# Minibinder design review: Spore-associated protein A

The target is Spore-associated protein A from Streptomyces.

Target sequence: MRPKALLVAAMTGAALAATSASASAAQNWQTVTSTPNMTCSAYKQHKVSNNVNFKVCIVVNSNLDAQAVLVVQNNAGVAVSIGGEVATNFGSNVDCASSTLNPGFTRGCYSPTVHVGSGQTLIADARLRLNGVDEWWSAS

Starting binder sequence: DRELEELLEMFREILEEAAEEGDLEKLREGLRIFREEVRRYMRKHGVSSRDMMPFRIALKALVVAFKGELSEEEIEIINDLINDL

All structures and effects on binding described here are a model's predictions, plausible but not measured.

## R12Y

R12Y leaves the design about level with the starting binder, which remains the reference. The binder's Arg12, in helix 1, has no stable partner, whereas tyrosine rests against target Leu7. The pose shifts and binder Glu5, Leu8 and Glu9 meet target Met11, but this added packing brings no evident benefit.

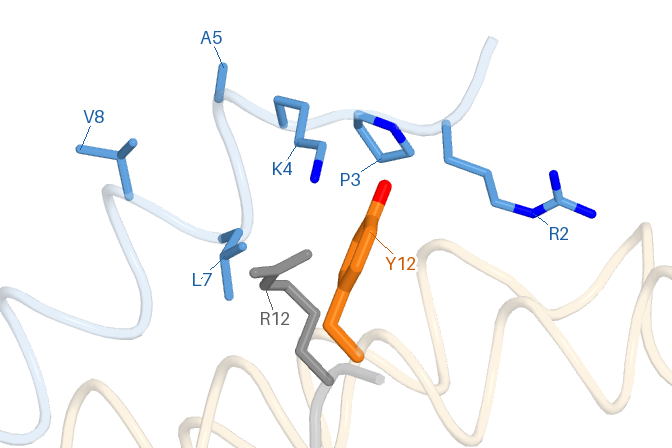
R12Y near target Lys4, Leu7 and Val8, with the old side chain gray, the new one orange and target residues blue. Only one of the repeated predictions is pictured each time, with dashes for its possible hydrogen bonds; the description keeps to bonds found in a majority of the models.

## R56L and V64F

With R56L and V64F, both in helix 3, the design is far inferior by the score. In the reference, binder Arg56 forms a salt bridge with target Asp125 and lies against Trp136, while binder Val64 touches target Thr121. The mutant has no reliable pose. Losing the charge pair or crowding Thr121 could each be responsible.

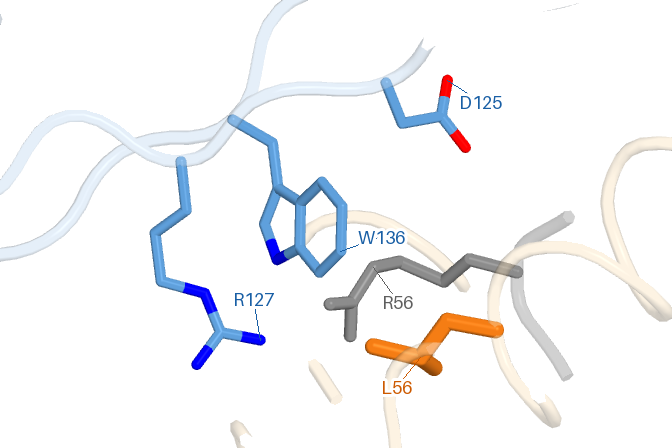
R56L beside target Asp125, Arg127 and Trp136.

## F66M and N83L

Combining F66M and N83L also gives a far inferior design. The binder's Phe66, in helix 3, has no lasting target contact, and its Asn83, in helix 4, sits against target Trp137. The model cannot place the mutant with confidence, so no new contacts explain the drop, and neither mutation can be blamed alone.

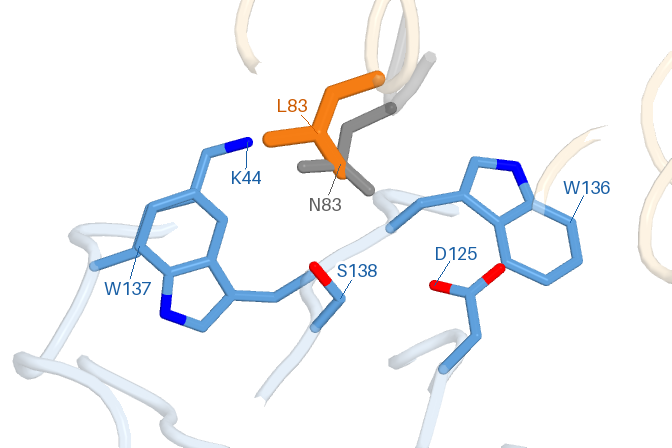
N83L beside target Trp136, Trp137 and Ser138.

## A61E

A61E is superior by the score and becomes the reference. The binder's Ala61, in helix 3, only grazes target Ile123. Glutamate reaches target Asn89, packing against it and forming a hydrogen bond. The pose shifts and binder Met53 loses target Ala126, but the new polar link probably outweighs that loss.

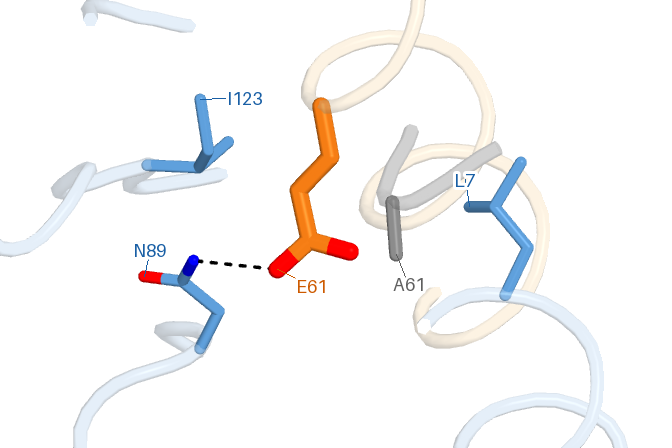
A61E with target Leu7, Asn89 and Ile123.

## P54K

The P54K design is superior by the score and is carried forward. The binder's Pro54 just brushes target Ala15, Leu16 and Thr19, and lysine has no steady partner, so the benefit seems indirect. Proline lacks a backbone amide hydrogen, and replacing it may let helix 3 settle differently.

In the shifted pose, binder Ser49 hydrogen-bonds to target Glu85 and Arg127, and binder Met53 gains target Val86. Binder Ser49 and Arg50 both leave target Trp136, and Arg50 moves away from the like charge of target Arg127.

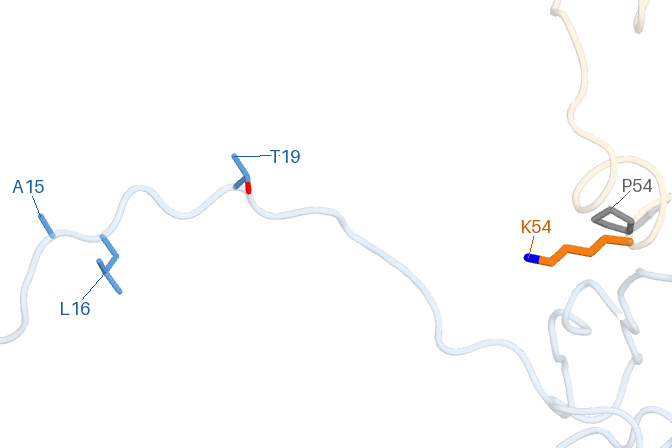
P54K near target Ala15, Leu16 and Thr19.

## R56E

By the score, R56E is far inferior to the reference. Binder residue 56 gives up its salt bridge with target Asp125 and its packing on Trp136, and now places a negative charge beside that aspartate. Repulsion is the likely cause. The pose moves, and although binder Lys60 pairs with Asp125 instead, binder Met53 loses target Arg127 and Trp136.

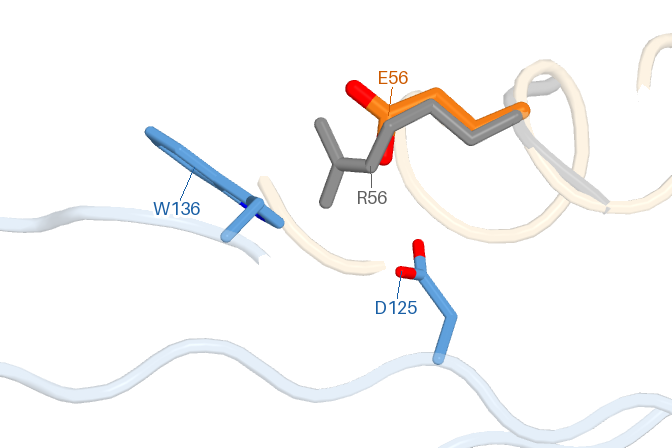
R56E beside target Asp125 and Trp136, with the old binder overlaid on the new pose.

## R12E and K60L

Together, R12E and K60L make a design that is superior by the score, and both enter the reference. Binder residue 12 goes from no stable contact to a glancing one with target Lys4 and Val8. In helix 3, binder Leu60 keeps the lysine's packing on target Ile123 but drops its contact and hydrogen bond with Ser138. The pose shifts, bringing binder Arg50 against target Glu85.

Leucine suits a nonpolar neighbor, and glutamate may suit the target's basic N-terminus, but their contributions cannot be separated.

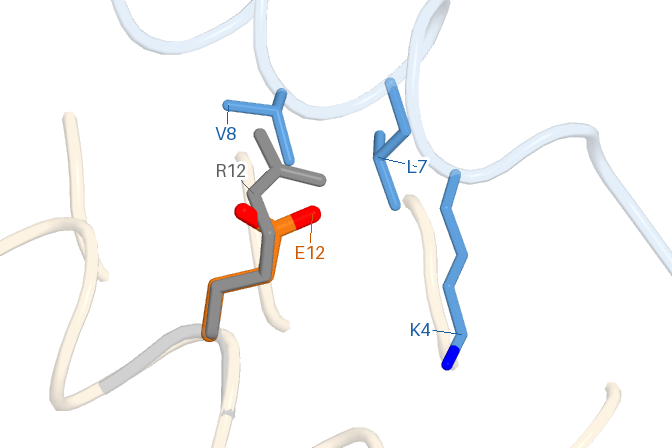
R12E near target Lys4, Leu7 and Val8, with the old binder overlaid on the new pose.

## F66L

F66L makes little difference to the score, and the reference stands. The binder's Phe66 by now lies against target Arg2, a contact that leucine does not maintain. The ring's packing there appears dispensable.

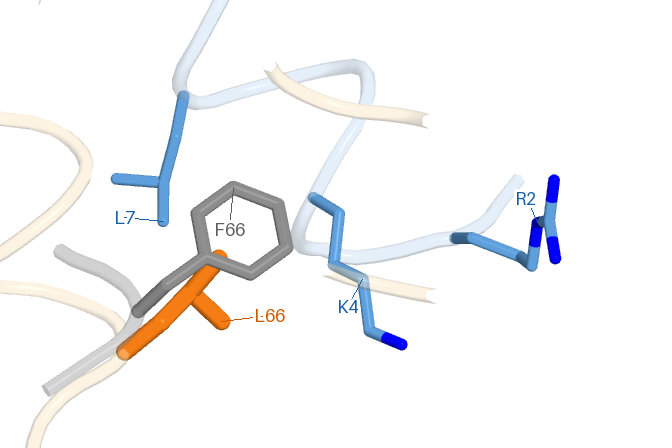
F66L near target Arg2, Lys4 and Leu7.

## R56E and F66Y

The design carrying R56E and F66Y is inferior by the score. Binder Glu56 again faces target Asp125 with a like charge, without the arginine's salt bridge or its packing on Trp136. Binder Tyr66 stays against target Arg2 and adds a hydrogen bond to it. Given the result for R56E alone, the charge reversal is probably at fault. The drop is smaller here, but the reference has changed too, so tyrosine cannot be credited.

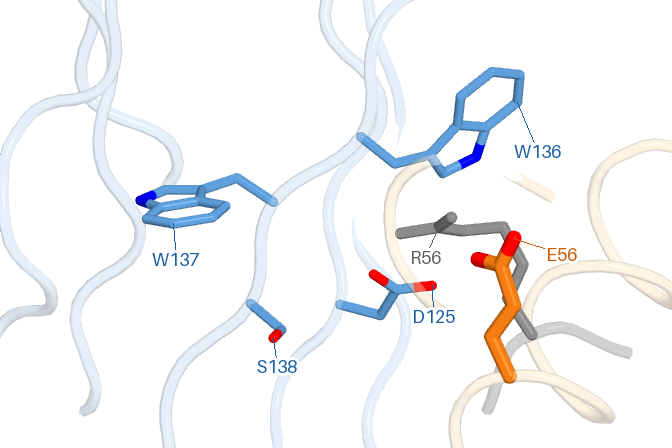
R56E with target Asp125, Trp136, Trp137 and Ser138.

## N83H

N83H proves superior by the score and becomes the reference. Where the binder's asparagine touches only target Trp137, histidine packs against both Trp136 and Trp137 and hydrogen-bonds to Ser138. A compact polar ring seems well matched to this mix of aromatic and hydroxyl groups. Elsewhere, binder Leu8 gains target Ala9, while binder Arg50 loses its packing on target Glu85 but keeps the salt bridge.

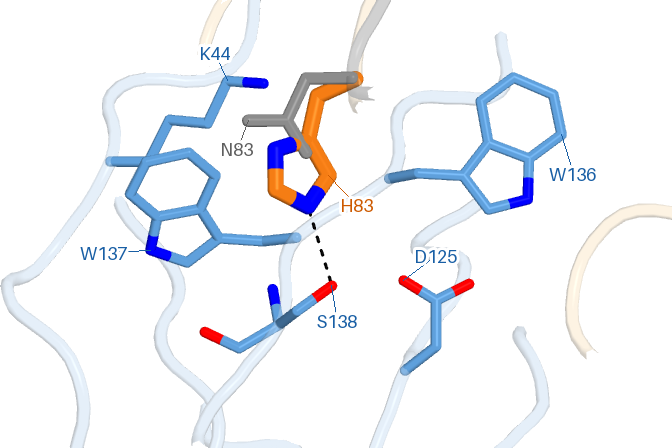
N83H beside target Trp136, Trp137 and Ser138.

## L60Q and H83Y

L60Q with H83Y yields a design far inferior by the score. Binder Gln60 still touches target Ile123 and adds a hydrogen bond to Ser138. Binder Tyr83 also bonds to Ser138 and packs on it and Trp137, but loses the histidine's contact with Trp136. The binder's Leu8 and Ala65 leave target Ala9 and Pro3, while its Glu5 and Glu61 meet target Thr12 and Met11.

The lost Trp136 contact or a more polar neighbor for Ile123 may matter, though these changes do not clearly account for so large a fall.

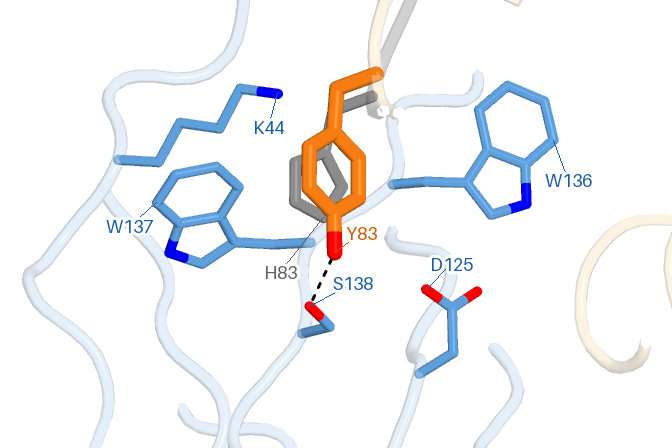
H83Y beside target Trp136, Trp137 and Ser138.

## M53L

The score places M53L far below the reference, a markedly inferior design. The binder's Met53, in helix 3, spreads across the target's strands, touching Glu85, Val86, Ala87, Asp125, Ala126, Arg127 and Trp136. Leucine loses Val86, Arg127 and Trp136. As the pose shifts, the binder's Leu8, Asp51 and Ile57 also part from target Ala9, Leu16 and Ala87, respectively. The site appears to need methionine's long, flexible shape as well as its hydrophobicity.

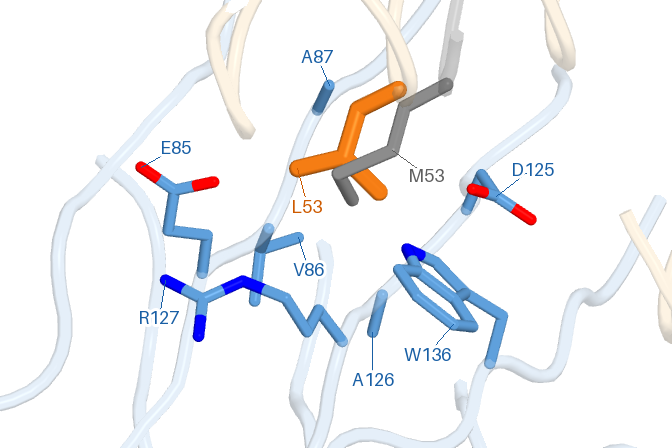
M53L among target Glu85, Val86, Ala87, Asp125, Ala126, Arg127 and Trp136.

## M53W and K54M

Pairing M53W with K54M is likewise far inferior by the score. Binder Trp53 keeps most of the methionine's partners and hydrogen-bonds to target Asp125, but loses Arg127. Binder Met54 skims target Ala15, as the lysine does, and also Leu16.

Nearby, binder Ser49 loses its hydrogen bonds to target Glu85 and Arg127. Binder Arg50 gives up its salt bridge with target Asp95 and returns to Trp136 and the like-charged Arg127. The rigid indole may disrupt this polar network, although K54M could share the blame.

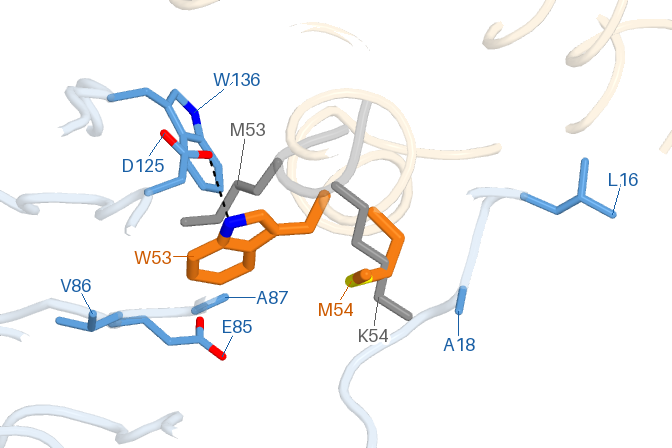
M53W and K54M with target Leu16, Glu85, Val86, Ala87, Asp125 and Trp136.

## R50E

R50E is inferior to the reference by the score. The binder's Arg50, in helix 3, forms salt bridges with target Glu85 and Asp95. Glutamate loses both and puts a like charge near Glu85, to which binder Ser49 no longer hydrogen-bonds. Binder Lys54 gains packing on target Leu16 and Thr19, apparently too little to offset the mismatch with this acidic patch.

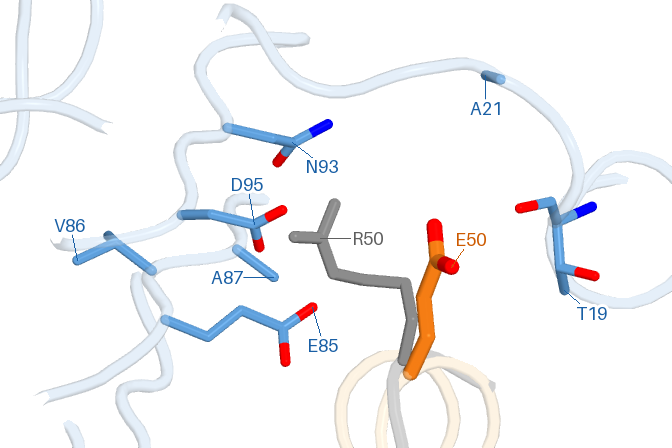
R50E near target Glu85, Asn93 and Asp95.

## E69K

With E69K, the score is essentially unchanged and the reference is kept. The binder's Glu69, in a loop, packs against target Arg2 and forms a salt bridge with it, while lysine finds no steady partner. The pose shifts, and binder Leu8 and Glu12 lose target Ala9 and Ala5. These contacts near the target's N-terminus seem to contribute little.

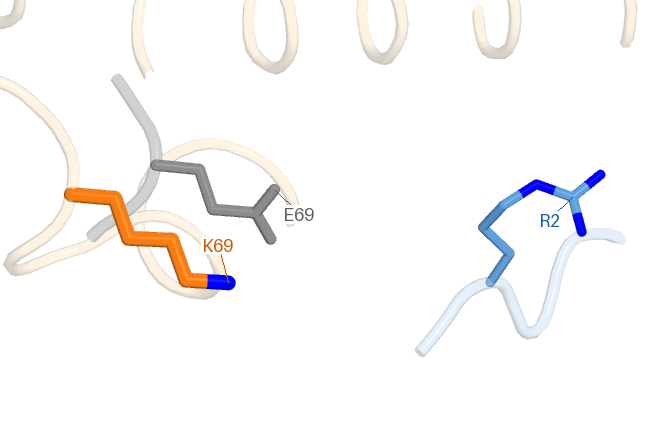
E69K near target Arg2.

## L4N

The L4N design scores on a par with the reference and is not carried forward. The binder's Leu4, in helix 1, rests on target Leu16, whereas asparagine only brushes Thr12. Binder Glu12 and Asp51 also lose their packing on target Ala5 and Leu16. Again, contacts with the target's N-terminal helix look expendable.

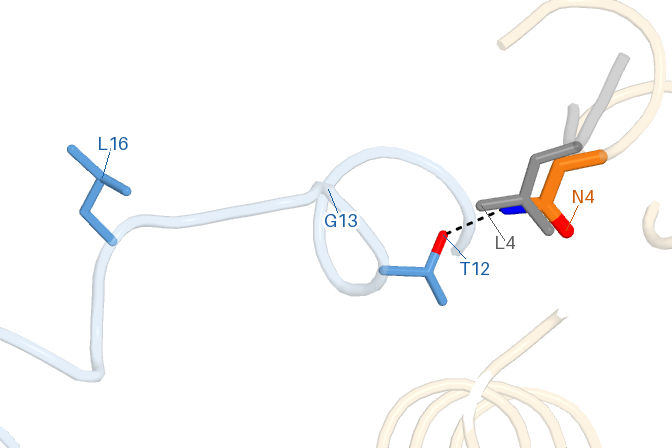
L4N near target Thr12, Gly13 and Leu16.

## E61Y

E61Y makes the design far inferior by the score. Binder residue 61 loses its hydrogen bond to target Asn89, and the tyrosine instead packs broadly on Pro3, Val8, Met11 and Thr121, keeping Ile123. Further along the helix, binder Ser49 loses its bonds to target Glu85 and Arg127. It and binder Arg50 move onto target Trp136, with Arg50 again close to Arg127. The bulky ring probably unsettles polar contacts worth more than its extra packing.

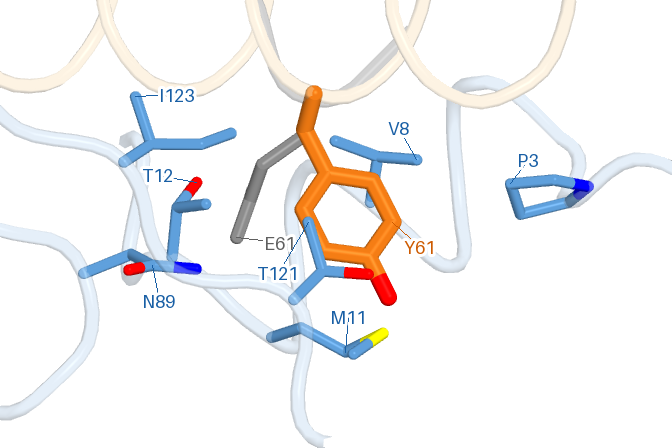
E61Y among target Pro3, Val8, Met11, Asn89, Thr121 and Ile123.

## The final design

The best design carries R12E, P54K, K60L, A61E and N83H. It is far superior to the starting binder by the score, and its interface is predicted with confidence.

Final binder sequence: DRELEELLEMFEEILEEAAEEGDLEKLREGLRIFREEVRRYMRKHGVSSRDMMKFRIALLELVVAFKGELSEEEIEIINDLIHDL

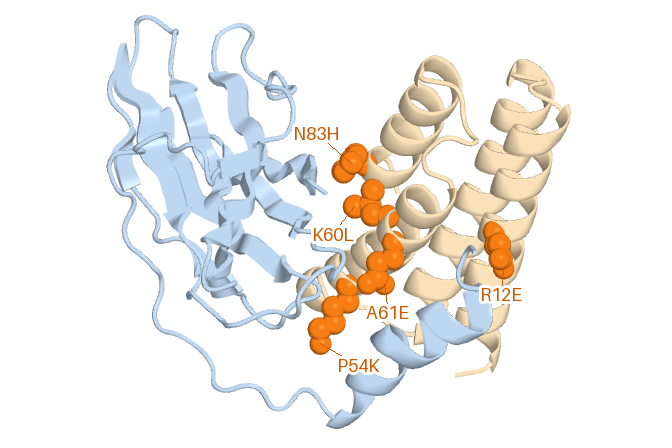
The whole final complex, with the target pale blue, the binder pale orange and side chains that differ from the start as orange spheres.

## What the target wants

The predictions favor binder helix 3 lying across the target's strands, with flexible methionine at position 53 reaching from Glu85 to Trp136. Around it they favor arginine at 50 for target Glu85 and Asp95, arginine at 56 for Asp125, and serine at 49 bonded to Glu85 and Arg127. Lysine is preferred to proline at binder position 54.

Further along, the predictions favor glutamate at binder position 61 for target Asn89, and histidine at 83 for Trp136, Trp137 and Ser138. Binder Ile57 and Leu60 give nonpolar cover to target Ile123, though Leu60 improves the design only in a pair with Glu12.

They disfavor acidic residues at binder positions 50 and 56, leucine and probably tryptophan at 53, and tyrosine at 61. Binder positions 4, 12, 66 and 69, facing the target's N-terminal segment, appear more tolerant. Extra contacts there are not expected to make up for disturbing those on the strands.